# Side-chain swaps in a minibinder against a blue copper protein

The target is a blue (type 1) copper domain-containing protein from a Deltaproteobacteria bacterium, and its sequence may represent just one domain.

Target sequence: MKRLTLAMTCAMASFAIGLTAPFATADDDHNKRLSVTVSFGAGLNTTGPANHHILPNVIKVKSGGVVNFVVAGFHQVFVYNPGTTPKDIVVPASGTFINDLTNIYYQGLSPAGSPPPGLANTQNRVESVFFDRPGRYLVICNVTSHFRNGMFSFVKVIDCSVPLVSVQLTPLTSLRTPSV

The binding site includes the target's strand residues V58, K60, R136, F152, F154 and K156, loop residues H53, P56, N57 and G150, and helical residues P86, K87, F147 and R148. A 76-residue minibinder meets it mainly through its own strands.

Starting binder: MKKIYDLDKRKVEVKVEKEPGEKYVLDVYDKDGNDIADVVYDKILNKIEAYDPDPIKVSEEKYEKLAKKAIKDLEK

Here is the predicted structure of the unmutated complex.
């Protein structure tokens, strides 16, 4: 059952209907952007610039969707509301962390603390961030040297206009009269 | 730096900035000033990533050529 387990919603019933093609296999960018997984740190147990990446550099997610940051290593996720660019970040002259909260949208879990009992490791974990308002959000690792090494990315939150009705519709005015 | 370039038969204005880690961020605007694409060129990975919501869809290769041209102009 290659994807059966994965496509649980389409269990069997959906197989007959939901998989009518279009939907299950149709590659609709909007549907694919409801939950997006992102690498936040490359390669566990590596140090230095080889680990200091957020990939991809432009993350596309639909409004109302979630970005899942797979954190691998000593990192902290900072997400800024639209309007902040990497040059706007106030980087301290010394110290491990950038603590510039100006225009912050999401301040992630610090890798330096001990996790509460029963919670995930503070250095190897997944942090899921919900996005609703469209725009381009800057994401950084706030570890000072990591940011200086280019550990930032953008989340582009897309407002899927519903065309729905798409061009096609040629407003249906005519065809939808099912009489046809 | 902002400059006008040709992109697939139309004129676009490109704002390009060099950012930490040898990464370049390009904002691409149409003639009306709408932000029509967001492009990042990572020079260390030699990788370009672009988001273009335009239904006309310009290929990634064309964005790569645009980016390299704008970066060359920035570094002159």

All structures and binding outcomes here are computed, and none has been measured. Every swap is in the binder, and each mutant is compared with the parent sequence, meaning the best design so far.

## 1. What does D42E do?

Prediction: The swap is expected to hurt. The binder's strand residue D42 only grazes target N57, while the longer glutamate hydrogen-bonds to target H53 and N57. Elsewhere, binder A50 loses its backbone hydrogen bond to target K60, which may outweigh the gain. D42 stays.

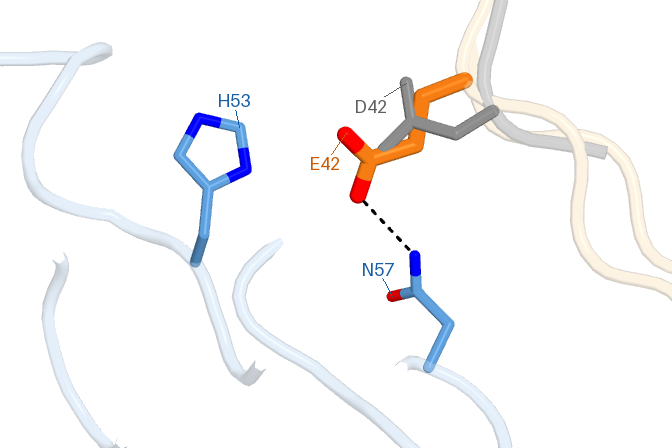
D42E beside target H53 and N57, with the old side chain gray, the new one orange and target residues blue. The close-ups each come from a single predicted structure, whose polar contacts are dashed; the description keeps to bonds found in a majority of the models.

## 2. How does Y51E/P53T fare?

Prediction: Computed binding goes up, and this mutant becomes the parent sequence. Strand residue Y51 lay against target K60, K156 and I158; E51 lies against V58 and K60, where an acid plausibly suits the lysine. In the adjoining binder loop, T53 reaches target I158, whereas proline had no steady contact. The binder shifts, and its D52 replaces A50 in hydrogen-bonding to target K60. Either swap could be responsible.

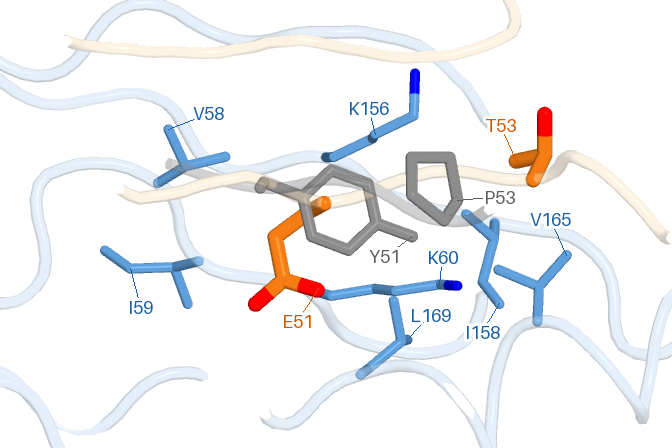
Y51E/P53T near target V58, K60, K156 and I158.

## 3. What follows from E51Q/K57R?

Prediction: The pair is predicted to be tolerated, with no clear gain, so the parent sequence stands. Q51 rests on target V58 and K60 as glutamate did, suggesting that the charge is not essential here. Binder loop position 57 makes no lasting contact as lysine or arginine.

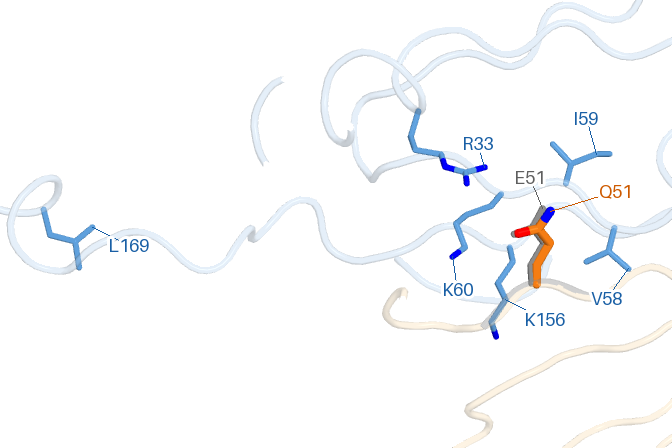
E51Q with target R33, V58 and K60.

## 4. What happens with D42S/E49L?

Prediction: The modelled interaction gets much weaker, and both swaps are dropped. Strand residue E49 packed on target P56 and N57 and hydrogen-bonded to N57's backbone and side chain. Leucine's side chain cannot form such bonds, and it retains only the N57 packing. S42 gives up a marginal contact, while the shifted binder loses packing on target V58 and H53. Position 49 is the likelier cause, though it is not isolated.

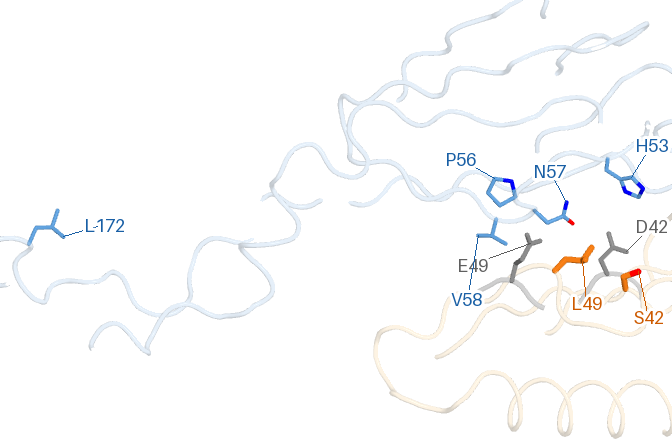
D42S/E49L near target H53, P56, N57 and V58.

## 5. What is the effect of E19G/K23Y?

Prediction: Computed binding falls steeply, with no reliable bound arrangement, and the mutant is set aside. In the parent sequence, strand residue E19 packs on target P86 and F152. On the next strand, K23 hydrogen-bonds to target N57 and the backbone of G150 and F152. Glycine removes a side chain and tyrosine lacks lysine's charged tip, so either could undo this patch.

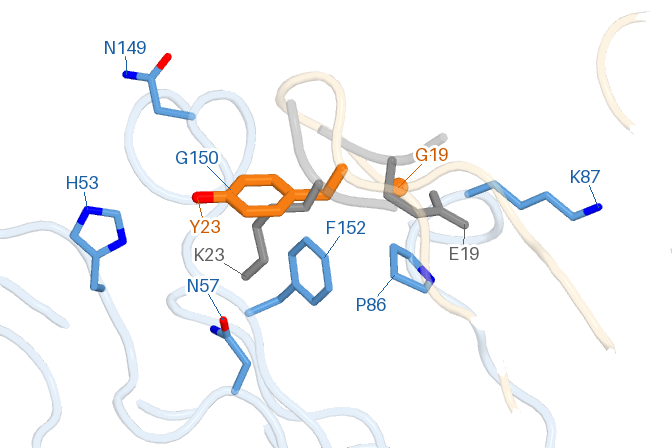
E19G/K23Y near target N57, P86, G150 and F152.

## 6. How does D27Q/D52L compare?

Prediction: Computed binding is about level, and the parent sequence is retained. Strand residue 27 trades its salt bridge with target R136 for packing. At the binder's strand position 52, the backbone hydrogen bond to target K60 fades to a slight touch. New links in the shifted pose may compensate: binder E51 pairs with target R33, and binder T53 hydrogen-bonds to target K156.

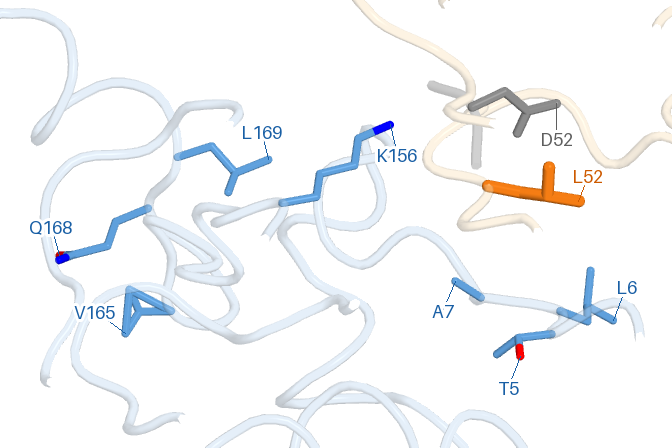
D52L with target K156, V165, Q168 and L169.

## 7. What does E49Q/D52K bring?

Prediction: These swaps are expected to hurt badly and are not kept. Q49 bonds to the backbone of target N57 and V58 but loses the bond to N57's side chain. K52 loses the backbone bond to target K60, as L52 did without overall harm. Replacing two acids with an amide and a base may suit this lysine- and arginine-rich surface poorly.

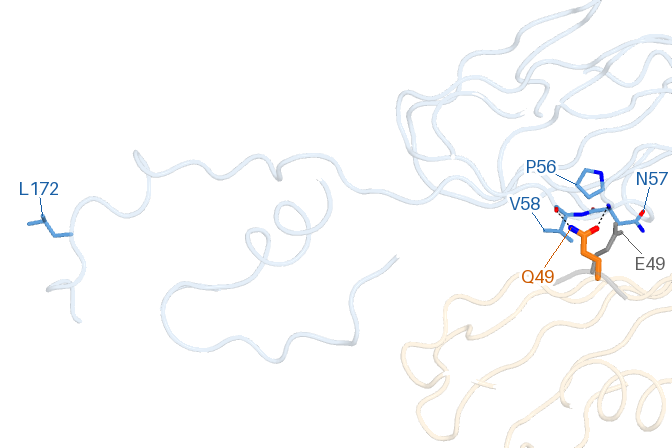
E49Q beside target P56, N57 and V58.

## 8. How does D38G/D42Y turn out?

Prediction: The pair is predicted to be severely damaging, leaving no trustworthy pose, and is discarded. Strand residue D38 formed salt bridges with target R136 and K156, which glycine cannot supply. Tyrosine adds bulk where D42 only brushed target H53 and N57. Lost charge pairing, a more flexible strand or crowding could each contribute.

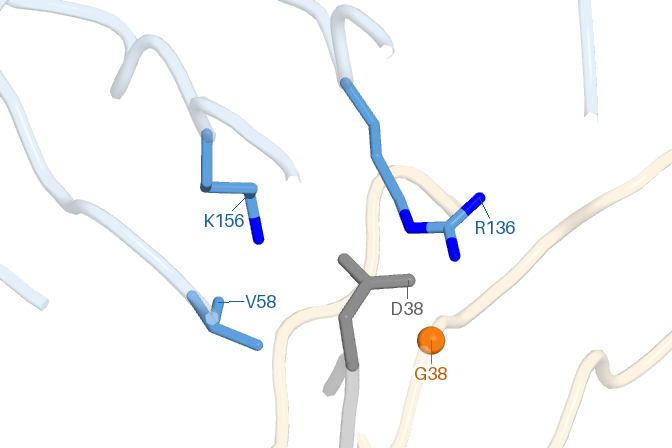
D38G near target V58, R136 and K156.

## 9. Where does E19Q/K57R lead?

Prediction: The modelled interaction is essentially unchanged, so the parent sequence remains. Q19 preserves the packing on target P86 and F152 and adds K87, suggesting that side-chain shape matters more than charge here. Binder R57 comes near the like-charged target R3. Elsewhere, binder E51 gains a salt bridge to target R33, while binder E17 loses one to target K87.

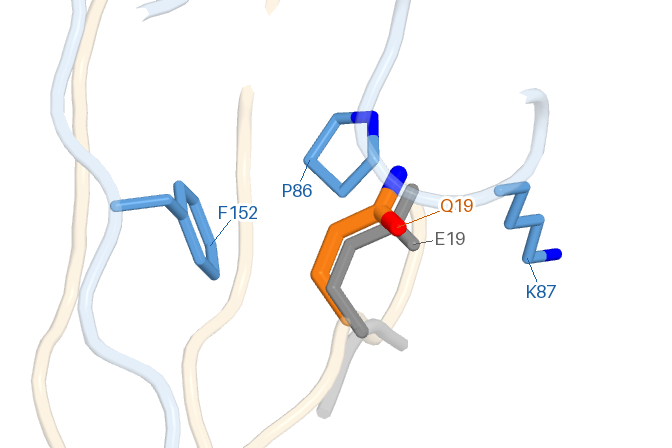
E19Q with target P86, K87 and F152.

## 10. What about L45R/T53I?

Prediction: Computed binding goes down, and neither swap is adopted. Binder loop position 45 still packs on target H53 as arginine, while binder position 53 moves from target I158 to K156 in a shifted pose. These contacts do not clearly explain the decline.

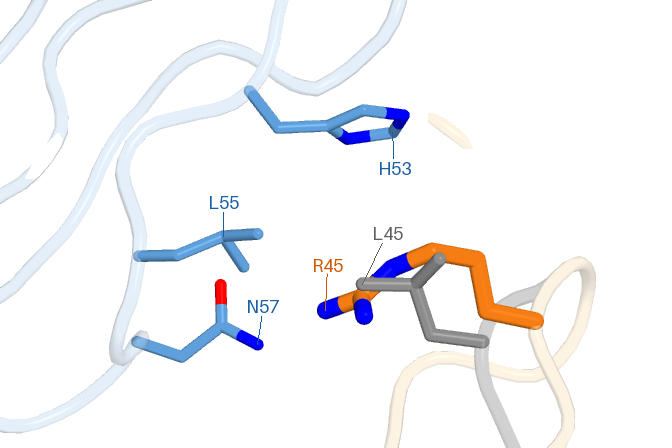
L45R near target H53, L55 and N57.

## 11. What does E49D change?

Prediction: The swap is predicted to be advantageous and enters the parent sequence. Aspartate keeps the charge, the packing on target P56 and N57, and the hydrogen bonds to N57, while adding contact with V58. The shorter side chain may let the strand settle more snugly. As the pose adjusts, binder E51 forms a salt bridge with target R33.

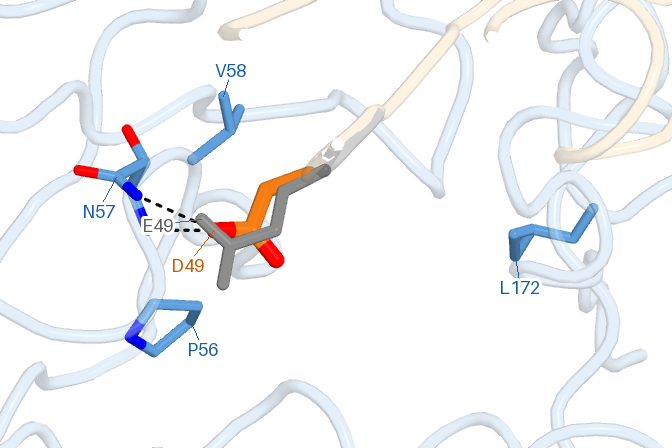
E49D against target P56, N57 and V58.

## 12. How does D27H/P55G perform?

Prediction: The modelled interaction gets stronger, and both swaps are carried forward. H27 gives up aspartate's salt bridge to target R136 but packs on both R136 and F154, partners well suited to a flat ring. Binder Y29 also gains a hydrogen bond to R136. Binder loop position 55 has no steady contact before or after, though glycine could help indirectly by changing the loop's flexibility.

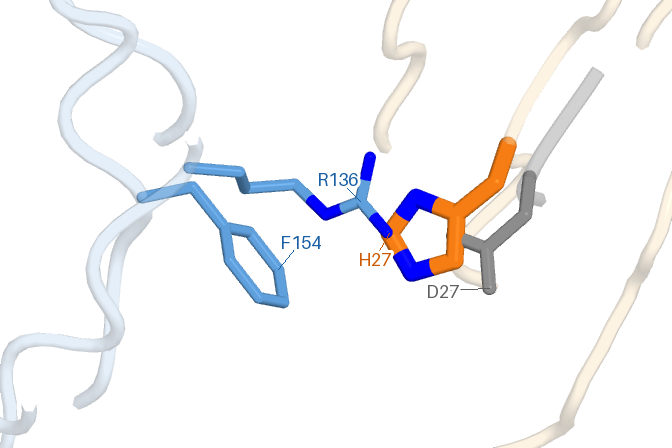
D27H beside target R136 and F154.

## 13. What comes of A37R/D49E?

Prediction: Computed binding drops sharply, so the parent sequence holds. Strand position 37 hardly meets target K156 as either residue, although arginine brings positive charge near it. E49 loses the contact with target V58 and the bond to N57's side chain. The binder shifts, breaking its H27 contact with target F154 and its Y29 bond to target R136. This fits the earlier preference for aspartate, but A37R may share the blame.

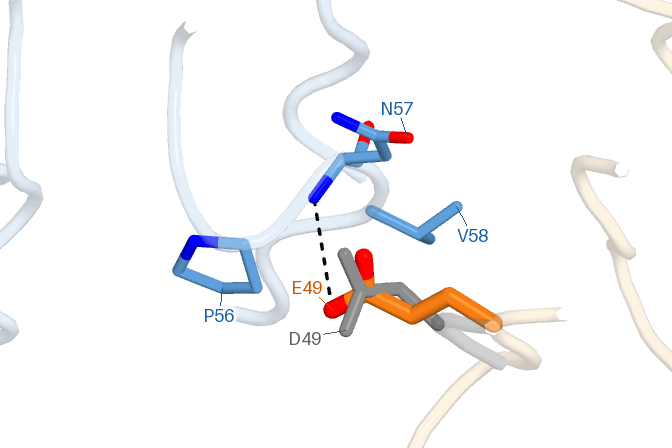
D49E with target P56, N57 and V58.

## 14. What is the result of P20R/E51I?

Prediction: The pair is expected to hurt greatly, gives no dependable complex, and is rejected. Strand residue P20 sat against target F147 and R148, where a long, positive arginine could crowd or repel. Isoleucine cannot reproduce E51's salt bridge with target R33. The two effects cannot be separated.

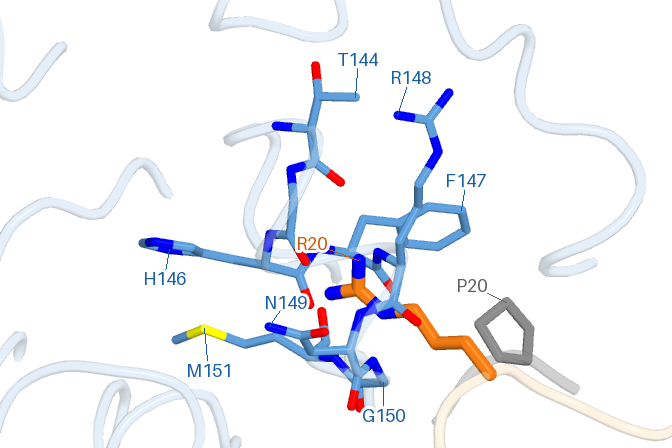
P20R laid onto the parent sequence's pose, near target F147 and R148.

## 15. How does K23E/L45I behave?

Prediction: The modelled interaction becomes far weaker, with no credible pose, and the swaps are left behind. Glutamate cannot donate K23's hydrogen bonds to the backbone carbonyls of target G150 and F152. That seems more disruptive than altering the branching of binder L45, which packed on target H53 and L55, but neither swap is tested alone.

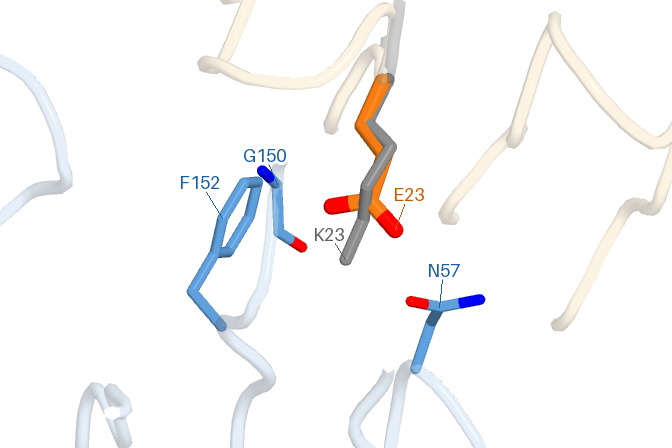
K23E laid onto the parent sequence's pose, near target N57, G150 and F152.

## 16. What does D38E/T53D do?

Prediction: This mutant is predicted to be highly damaging, lacks a convincing pose, and is not retained. E38 preserves the charge, but its extra length may misalign the salt bridges to target R136 and K156. D53 puts another acid where threonine only skimmed target K156. Either swap may be at fault.

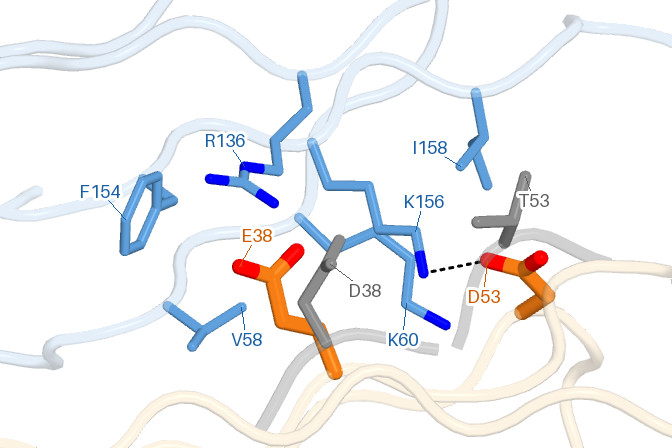
D38E/T53D near target K60, R136, K156 and I158.

## What does this target want from a binder?

The best design is mutant 12, which carries D27H/E49D/Y51E/P53T/P55G. Its predicted binding is far better than the starting binder's, and its interface is modelled with confidence.

Final binder: MKKIYDLDKRKVEVKVEKEPGEKYVLHVYDKDGNDIADVVYDKILNKIDAEDTDGIKVSEEKYEKLAKKAIKDLEK

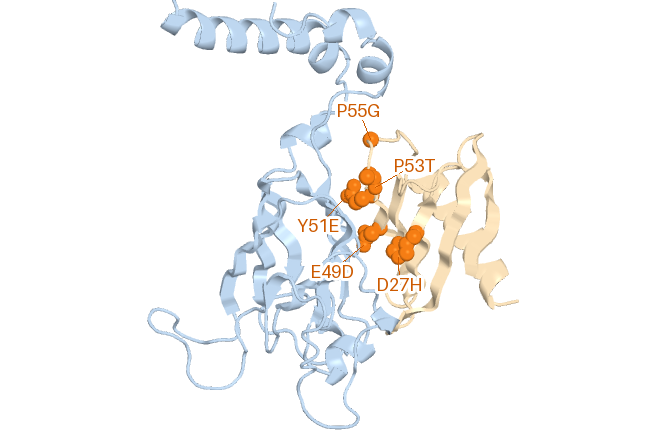
The final complex, with the target pale blue, the binder pale orange and side chains that differ from the start as orange spheres.

The predictions favor a short acid at binder position 49, against target P56, N57 and V58. This is the only gain traced to a single swap. They also favor keeping binder K23 for hydrogen bonds to target N57, G150 and F152, D38 between target R136 and K156, and compact P20 against target F147 and R148, although these three were changed only in paired swaps.

Binder V25, H27 and V40 cover target F154, and L45 rests on target H53 and L55. Binder E19, E51 and D52 pair with target K87, R33 and K60, respectively, but glutamine at 19 or 51 and leucine at 52 appear tolerated in the mutants tried.

The predictions argue against lengthening the acids at binder positions 42 and 49, and possibly 38. They also caution against removing the charge at 49, replacing K23, or adding positive residues opposite the target's lysines and arginines. Extra hydrogen bonds at one position appear worthwhile only if the rest of the interface keeps its fit.